The target is a DUF4333 domain-containing protein from Actinomycetes, and the binder is a nanobody; residues are numbered sequentially along each chain as shown.

Target: MSADSLEDQLADALEKDVGQRPDKVECSGDLEGEVGAEQRCSLTAGPDELGVDVTVTEVDGTDVDFDYVVDQMP

Starting nanobody: EVQLVESGGGLVQAGGSLRLFCAASGFKVRYLDMAWLRQAPGKRREWVALISNRGGTYYADSVKDRFTISRDNAKNTVSLQMNSLKPEDTAIYFCARYWFRRIDLWGQGTQVTVSS

The predicted pose of the binder on its target:
């Protein structure tokens, strides 16, 4: 999964799961299509920035499912 | 529409136990740090307990070893088990969520009254 696609999908997931879409999502690179593959991303809302750890949970052909953990505490 | 609703408050005798529940709607509790705070009459709202989105639990010194915060991701709820209750635990208890290191959502609160 390309970094741009991951950024879009992560923003969509946050809107669904948190009820709010961040202003920007930036990922450090692509997400490999392999269960357990990891990527580091950041979220921006106004002046604030949070890190996010992304992990692939399932791969079904070209479809890659992931979970994520947002850094809430400094 | 995101919302938190607390329940389980009531009147209990000192030394008793009570379990509070916080039901979330419009978002999933598993992704966020969640907290309980309380406000006694004439006092500022104070932090009681926090459960992080990674599962870590943290408590104010005044409630440590007596209160237990937990999360049920399947039911989308956060709970506060309160044991060995004291009259000074009397307060309105609020469930809160953190987003971008700030509380951005509160419940309406549930009253806990501990009689001697």
């Amino acid at each position: 999964m390309s970094a741009d696609s991951l950024e879009d999908q992560l923003a969509d997931a946050l809107e669904k799961d948190v009820g709010q879409r961040p202003d920007k999502v930036e990922c450090s690179g692509d997400l490999e299509g392999e269960v357990g593959a990891e990527q580091r991303c950041s979220l921006t809302a106004g002046p604030d920035e949070l890190g996010v750890d992304v992990t692939v949970t399932e791969v079904d052909g070209t479809d890659v499912d992931f979970d994520y953990v947002v850094d809430q505490m400094p | 529409e995101v919302q938190l609703v607390e329940s389980g408050g009531g009147l209990v005798q000192a030394g008793g136990s009570l379990r509070l529940f916080c039901a979330a709607s419009g978002f999933k509790v598993r992704y966020l740090d969640m907290a309980w705070l309380r406000q006694a009459p004439g006092k500022r709202r104070e932090w009681v307990a926090l459960i992080s989105n990674r599962g870590g639990t943290y408590y104010a010194d005044s409630v440590k070893d007596r209160f237990t915060i937990s999360r049920d991701n399947a039911k989308n709820t956060v709970s506060l088990q309160m044991n060995s209750l004291k009259p000074e635990d009397t307060a309105i208890y609020f469930c809160a969520r953190y987003w971008f290191r700030r509380i951005d959502l509160w419940g309406q609160g549930t009253q806990v009254t501990v009689s001697s």

Every structure and outcome here is computed, not measured: each effect comes from comparing how a structure prediction model scores the interface with and without the change.

Trial 1 is a single swap, F100Y, in the binder's third binding loop, CDR3. In the starting design, F100 sits against a broad patch of the target: L43, T44, A45, D48, E49 and L50. F100Y in the binder, when compared with the incumbent, is predicted to produce looser binding, so the start stays. The model gives no reliable placement for Y100, so there are no new contacts to read. The swap adds only a hydroxyl to the ring, and one possibility is that this polar group is poorly accommodated in a largely greasy patch.

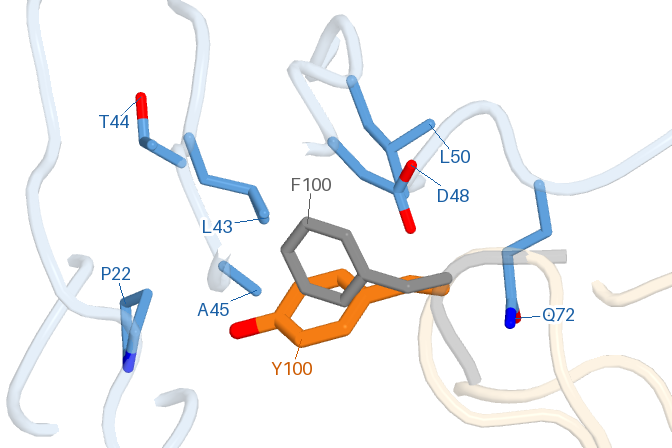
Close-up of F100Y, with the old side chain in gray, the new one in orange and target residues in blue, including L43, A45, D48 and L50. Throughout, dashed lines are the polar contacts of just the one model drawn; the discussion ignores those that don't recur across predictions.

Trial 2 goes back to the start and makes three swaps together: S52Y and R54D in CDR2, and R101T in CDR3. S52 has no steady contact with the target. R54 forms salt bridges with the target's D53 and D71 and lies against V69, while R101 packs on L50 and its side chain hydrogen-bonds to the backbone of E49. The S52Y, R54D, R101T variant shows reduced predicted binding to the target, and the incumbent stays. None of the three new residues is placed with confidence. Putting an aspartate where an arginine faced two acidic residues is a plausible contributor, but this trial can't separate the three swaps.

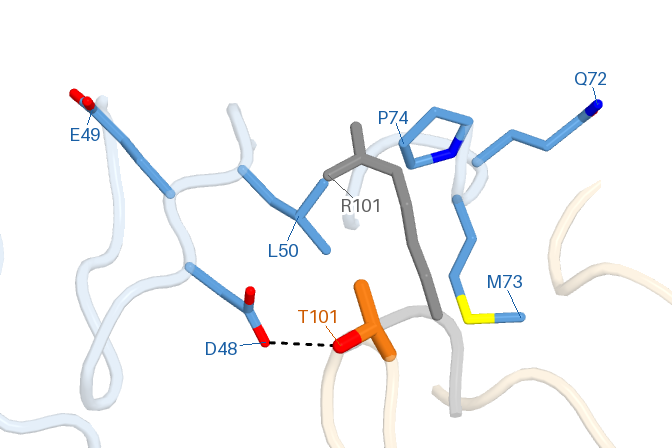
Close-up of R101T, with target residues including D48, E49, L50 and Q72.

Trial 3 returns to position 100 alone, with F100K. The old residue is the same phenylalanine, covering L43 through L50. The binder bearing F100K is predicted to perform like the incumbent, which is kept. K100 touches less of the target, only D48 and L50, but it gains a salt bridge with D48, and the neighbouring W99 now reaches L50. The likely reading is a trade, with a new charge pair making up for lost greasy contact.

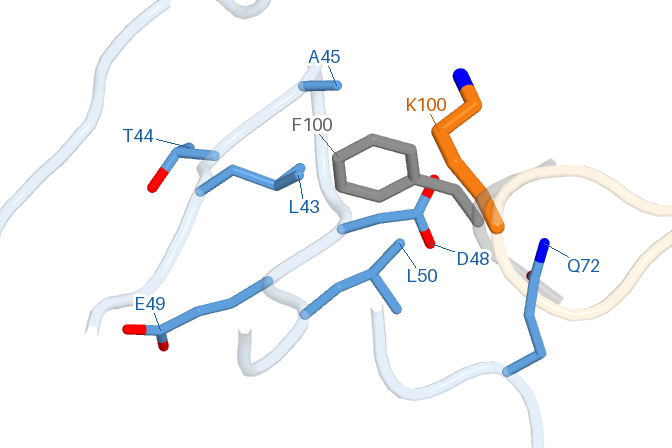
Close-up of F100K, with target residues including L43, A45, D48 and L50.

Trial 4 isolates one swap from trial 2: R54D in CDR2. R54 is the residue paired with D53 and D71 and resting on V69. According to the structural model, R54D decreases binding to the target, and by a large margin, so the incumbent is unchanged. D54 has no trustworthy placement. The likely reason is charge: the swap removes a positive partner from two acidic residues and puts a negative group in its place.

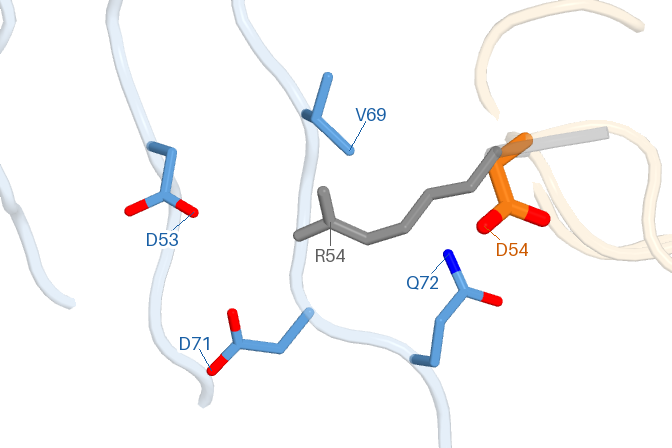
Close-up of R54D, with target residues D53, V69, D71 and Q72.

Trial 5 moves to CDR1 with Y31K. Y31 packs on the target's D17 and Y68. Y31K in the binder, when compared with the incumbent, is predicted to produce tighter binding, and it becomes the new incumbent. K31 keeps both of those contacts and adds a salt bridge with D67, plus a side-chain hydrogen bond to the backbone of Y68. In exchange, W99 loses its hydrogen bond to Q20 and R101 loses its bond to the backbone of E49. A positive charge suits this spot, it seems, because acidic residues lie on the target side.

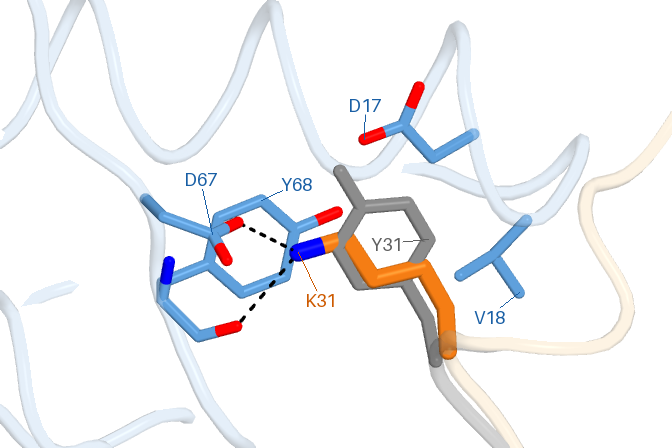
Close-up of Y31K, with target residues D17, V18, D67 and Y68.

Trial 6 builds on the K31 design with G56R in CDR2 and F100Y and R101V in CDR3. G56 has no steady contact, F100 covers L43, T44, A45, D48 and L50, and R101 now packs only on L50. The G56R, F100Y, R101V variant shows reduced predicted binding to the target, and the incumbent stays. R56 finds nothing to hold and V101 makes no steady contact. Y100 keeps only L50 from the old patch, though its backbone gains a hydrogen bond to Q72. The shrunken contact at position 100 may explain much of the loss, but the three swaps came together.

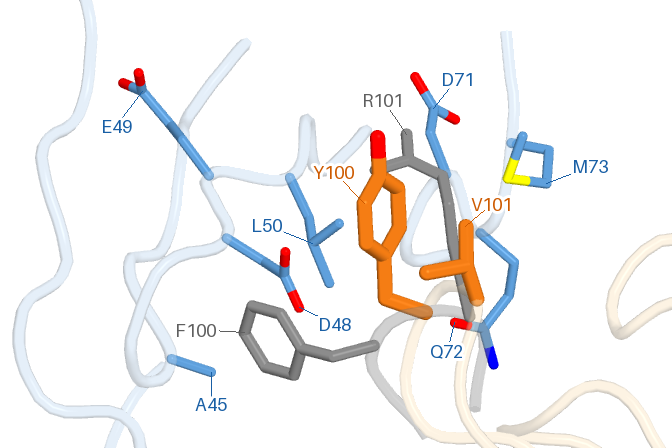
Close-up of F100Y and R101V, with target residues including A45, D48, L50 and Q72.

Trial 7 is another triple on the K31 design: D33N in CDR1, with W99Y and R101V in CDR3. D33 packs on Q72, W99 on V18 and R101 on L50. The binder bearing D33N, W99Y and R101V is predicted to outperform the incumbent by a large margin, and all three swaps are carried forward. N33 still packs on Q72. Y99 keeps V18 and adds Q20 and A45, V101 now touches D48, and Y58 picks up P74. F100 shifts, gaining V70 but losing T44 and D48, and D104 gives up a hydrogen bond to Q20. Swapping D33 for a neutral residue near an acidic target may help, as may the smaller ring at 99, but no one swap can be credited.

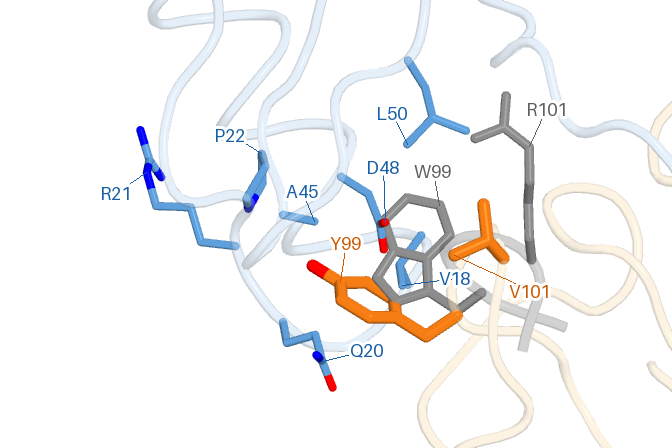
Close-up of W99Y and R101V, with target residues including V18, Q20, A45, D48 and L50.

Trial 8 tests F27G, alone, in CDR1 of the new incumbent. F27 packs on V18. According to the structural model, F27G decreases binding to the target, again by a large margin, and the incumbent holds. G27 has only a faint contact with D17. Nearby, R97 moves onto V18, but Y99 loses A45 and F100 loses V70. The simplest inference is that glycine, with no side chain, can't replace the greasy contact with V18.

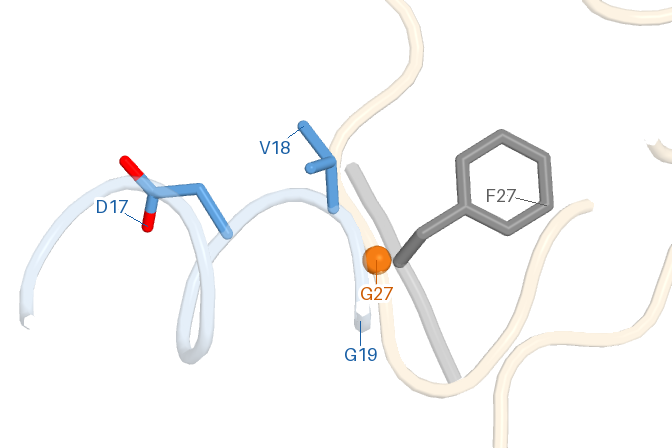
Close-up of F27G, with target residues D17, V18 and G19.

Trial 9 puts three earlier residues back at once: K31Y, N33D and Y99W. K31 holds D17, Y68 and D67, N33 packs on Q72, and Y99 touches V18, Q20 and A45. K31Y, N33D and Y99W in the binder, when compared with the incumbent, are predicted to produce far looser binding, so the incumbent stays. Y31 gains a hydrogen bond to D17 but has no link to D67. D33 still packs on Q72, and W99 swaps A45 for P22. The missing D67 salt bridge is a likely part of the cost, though the shares can't be split.

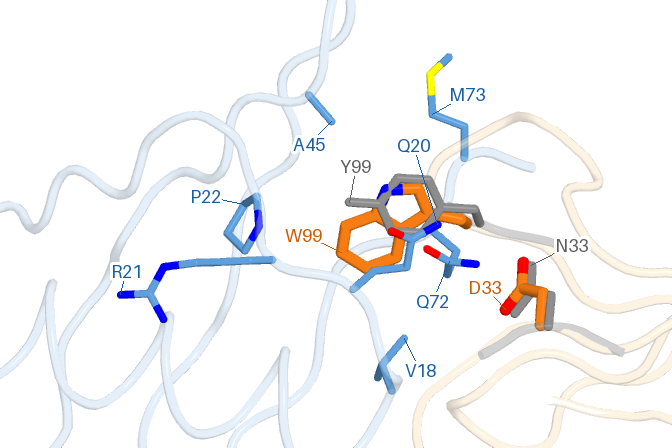
Close-up of Y99W and N33D, with target residues including V18, Q20, P22, A45 and Q72.

Trial 10 repeats F100Y, alone, now in the design carrying K31, N33, Y99 and V101. Here F100 packs on L43, A45, L50, V70 and Q72. The F100Y variant shows improved predicted binding to the target and becomes the incumbent. Y100 touches exactly the same five residues, so the contact list doesn't explain the gain. What differs from trial 1 is the surroundings, and the changed neighbours may now accommodate the hydroxyl.

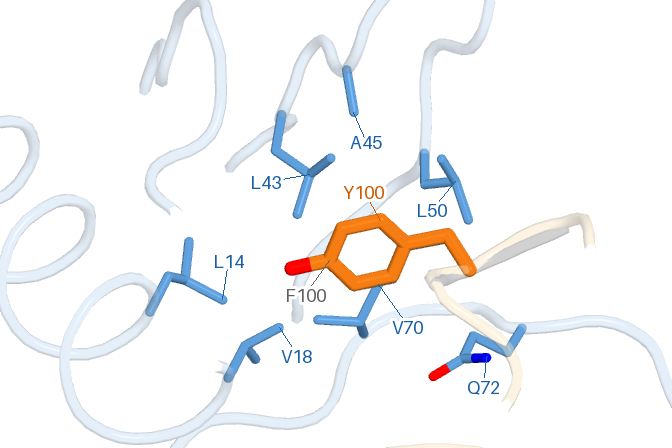
Close-up of F100Y, with target residues including L43, A45, L50, V70 and Q72.

Trial 11 is V101T in CDR3. V101 packs on D48. The binder bearing V101T is predicted to perform like the incumbent, which is kept. T101 still packs on D48 and adds a hydrogen bond to it. That extra bond brings no visible predicted benefit, perhaps because R102 already pairs with D48.

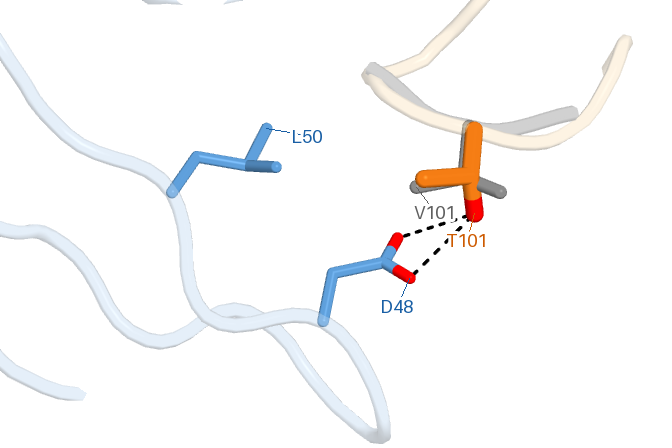
Close-up of V101T, with target residues D48 and L50.

Trial 12 combines L32A and N33L in CDR1 with the same V101T. L32 packs on V18; N33 packs on Q72 and its side chain hydrogen-bonds to the backbone of M73; V101 packs on D48. According to the structural model, L32A, N33L and V101T together strongly decrease binding to the target, so the incumbent stays. A32 loses its target contact, and L33 keeps Q72 but not the bond to M73. Since V101T alone is neutral, the damage probably comes from the CDR1 pair, where one swap removes greasy bulk and the other removes polarity.

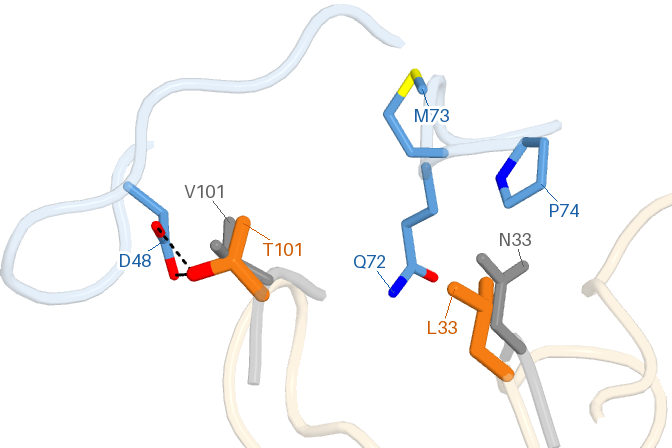
Close-up of N33L and V101T, with target residues D48, Q72, M73 and P74.

Trial 13 is N53T in CDR2. The side chain of N53 hydrogen-bonds to the backbone of V70. N53T in the binder, when compared with the incumbent, is predicted to produce looser binding, and the incumbent stays. T53 only grazes V69, V70 and Q72, and N33 loses its bond to M73 as well. Threonine is shorter and lacks the amide, which probably costs the bond to V70.

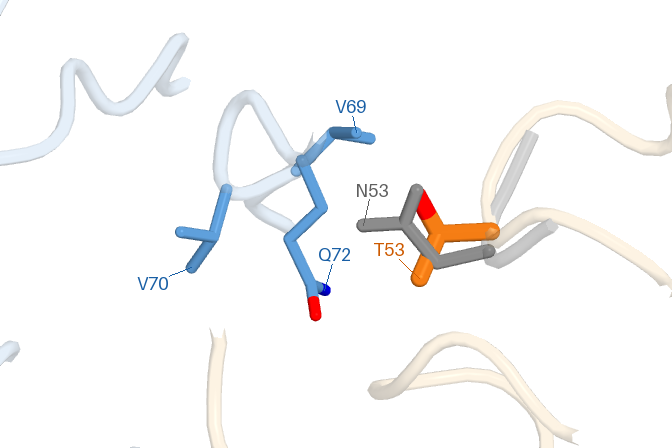
Close-up of N53T, with target residues V69, V70 and Q72.

Trial 14 groups N33D in CDR1 with Y100F and R102K in CDR3. N33 holds Q72 and M73, Y100 covers its five-residue patch, and R102 forms a salt bridge with D48. The N33D, Y100F, R102K variant shows much reduced predicted binding to the target, so the incumbent stays. D33 loses M73, while F100 keeps the whole patch. K102 has no steady contact despite keeping the positive charge, so the lost D48 salt bridge is a fair suspect, though not an isolated one.

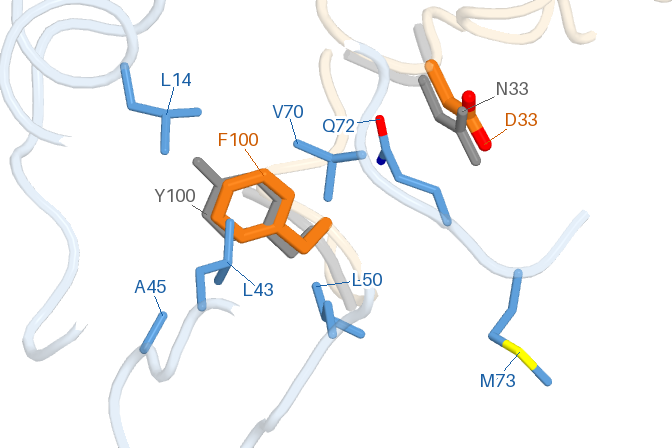
Close-up of Y100F and N33D, with target residues including L43, A45, L50, V70 and Q72.

Trial 15 changes all three loops: N33T, R54G and Y99R. N33 holds Q72 and M73, R54 pairs with D53 and D71, and Y99 packs on V18, Q20 and A45. The binder bearing N33T, R54G and Y99R is predicted to underperform the incumbent by a wide margin, and nothing carries forward. None of the new residues is placed dependably. Losing the R54 charge probably hurts, but the other two swaps may hurt too.

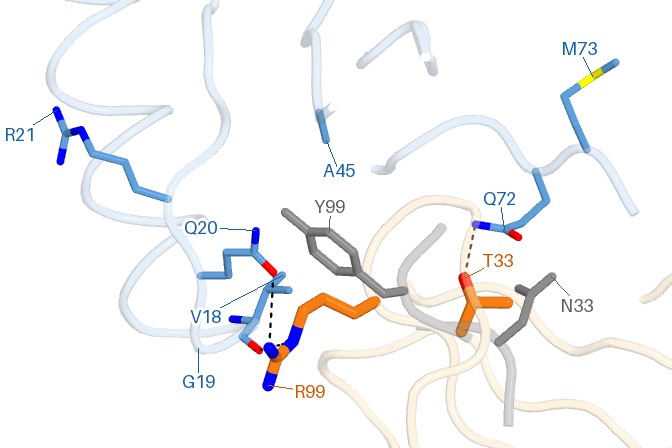
Close-up of Y99R and N33T, with target residues including V18, Q20, A45, Q72 and M73.

Trial 16 brings together N33P, R54D and Y100F. The old residues make the same contacts as before: N33 with Q72 and M73, R54 with D53, D71 and V69, and Y100 with its patch. According to the structural model, N33P, R54D and Y100F together greatly decrease binding to the target, and the incumbent stays. P33 touches only M73, D54 turns to Q72 and loses both salt bridges, and F100 drops Q72. R54D alone is already very costly in trial 4, so it likely accounts for a good part of this.

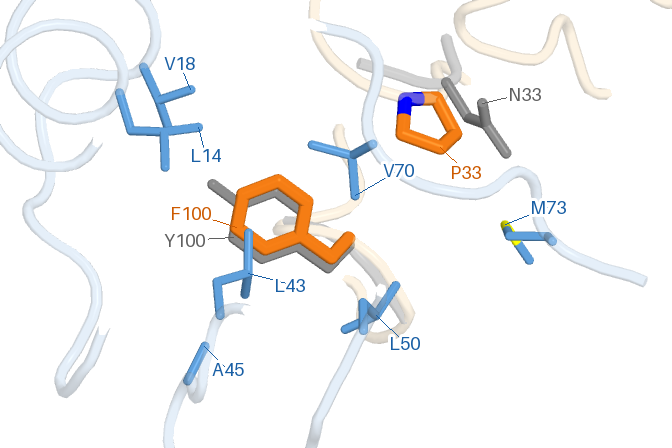
Close-up of Y100F and N33P, with target residues including L43, A45, L50, V70 and M73.

The overall best is therefore the trial 10 design, which differs from the start by Y31K, D33N, W99Y, F100Y and R101V and is predicted to bind far better than it.

Final nanobody: EVQLVESGGGLVQAGGSLRLFCAASGFKVRKLNMAWLRQAPGKRREWVALISNRGGTYYADSVKDRFTISRDNAKNTVSLQMNSLKPEDTAIYFCARYYYVRIDLWGQGTQVTVSS

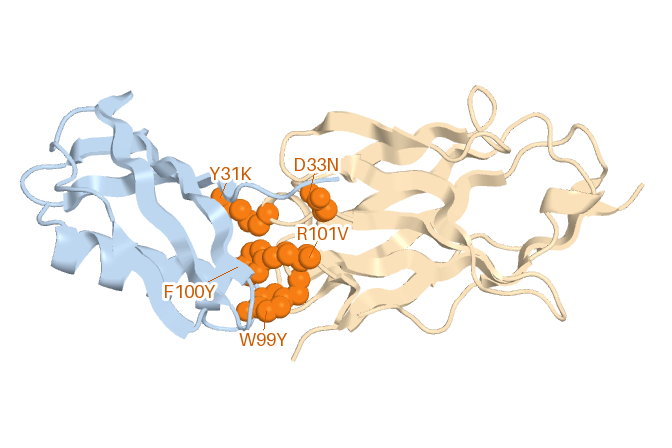
The whole final complex, target in pale blue and binder in pale orange, with the side chains that differ from the start as orange spheres.

What this target wants, as far as the predictions go, is positive charge opposite its acidic residues and snug, mostly greasy contact in between. On the binder, R54 is the clearest charged anchor, facing D53 and D71, and an acid there is heavily penalized. K31 is favored over tyrosine for reaching D67. R102 pairs with D48, and lysine looks like a poor substitute, though it was only tried in company. F27 needs its bulk against V18, and L32 probably does too. N53 does better than threonine by holding the backbone of V70. At 33, asparagine is the safest choice: D, L, T and P all appear only in losing combinations, so the blame is shared. Tyrosine at 99 comes with the same caveat.

Position 100 wants an aromatic ring or, in the starting design, tolerates lysine; whether tyrosine beats phenylalanine depends on the neighbours. Position 101 is forgiving, with valine and threonine predicted equivalent in the final design. The predictions favor avoiding acids opposite the target's aspartates, and avoiding the loss of side chains that fill the V18 contact. They also favor retesting a failed swap once its surroundings have changed.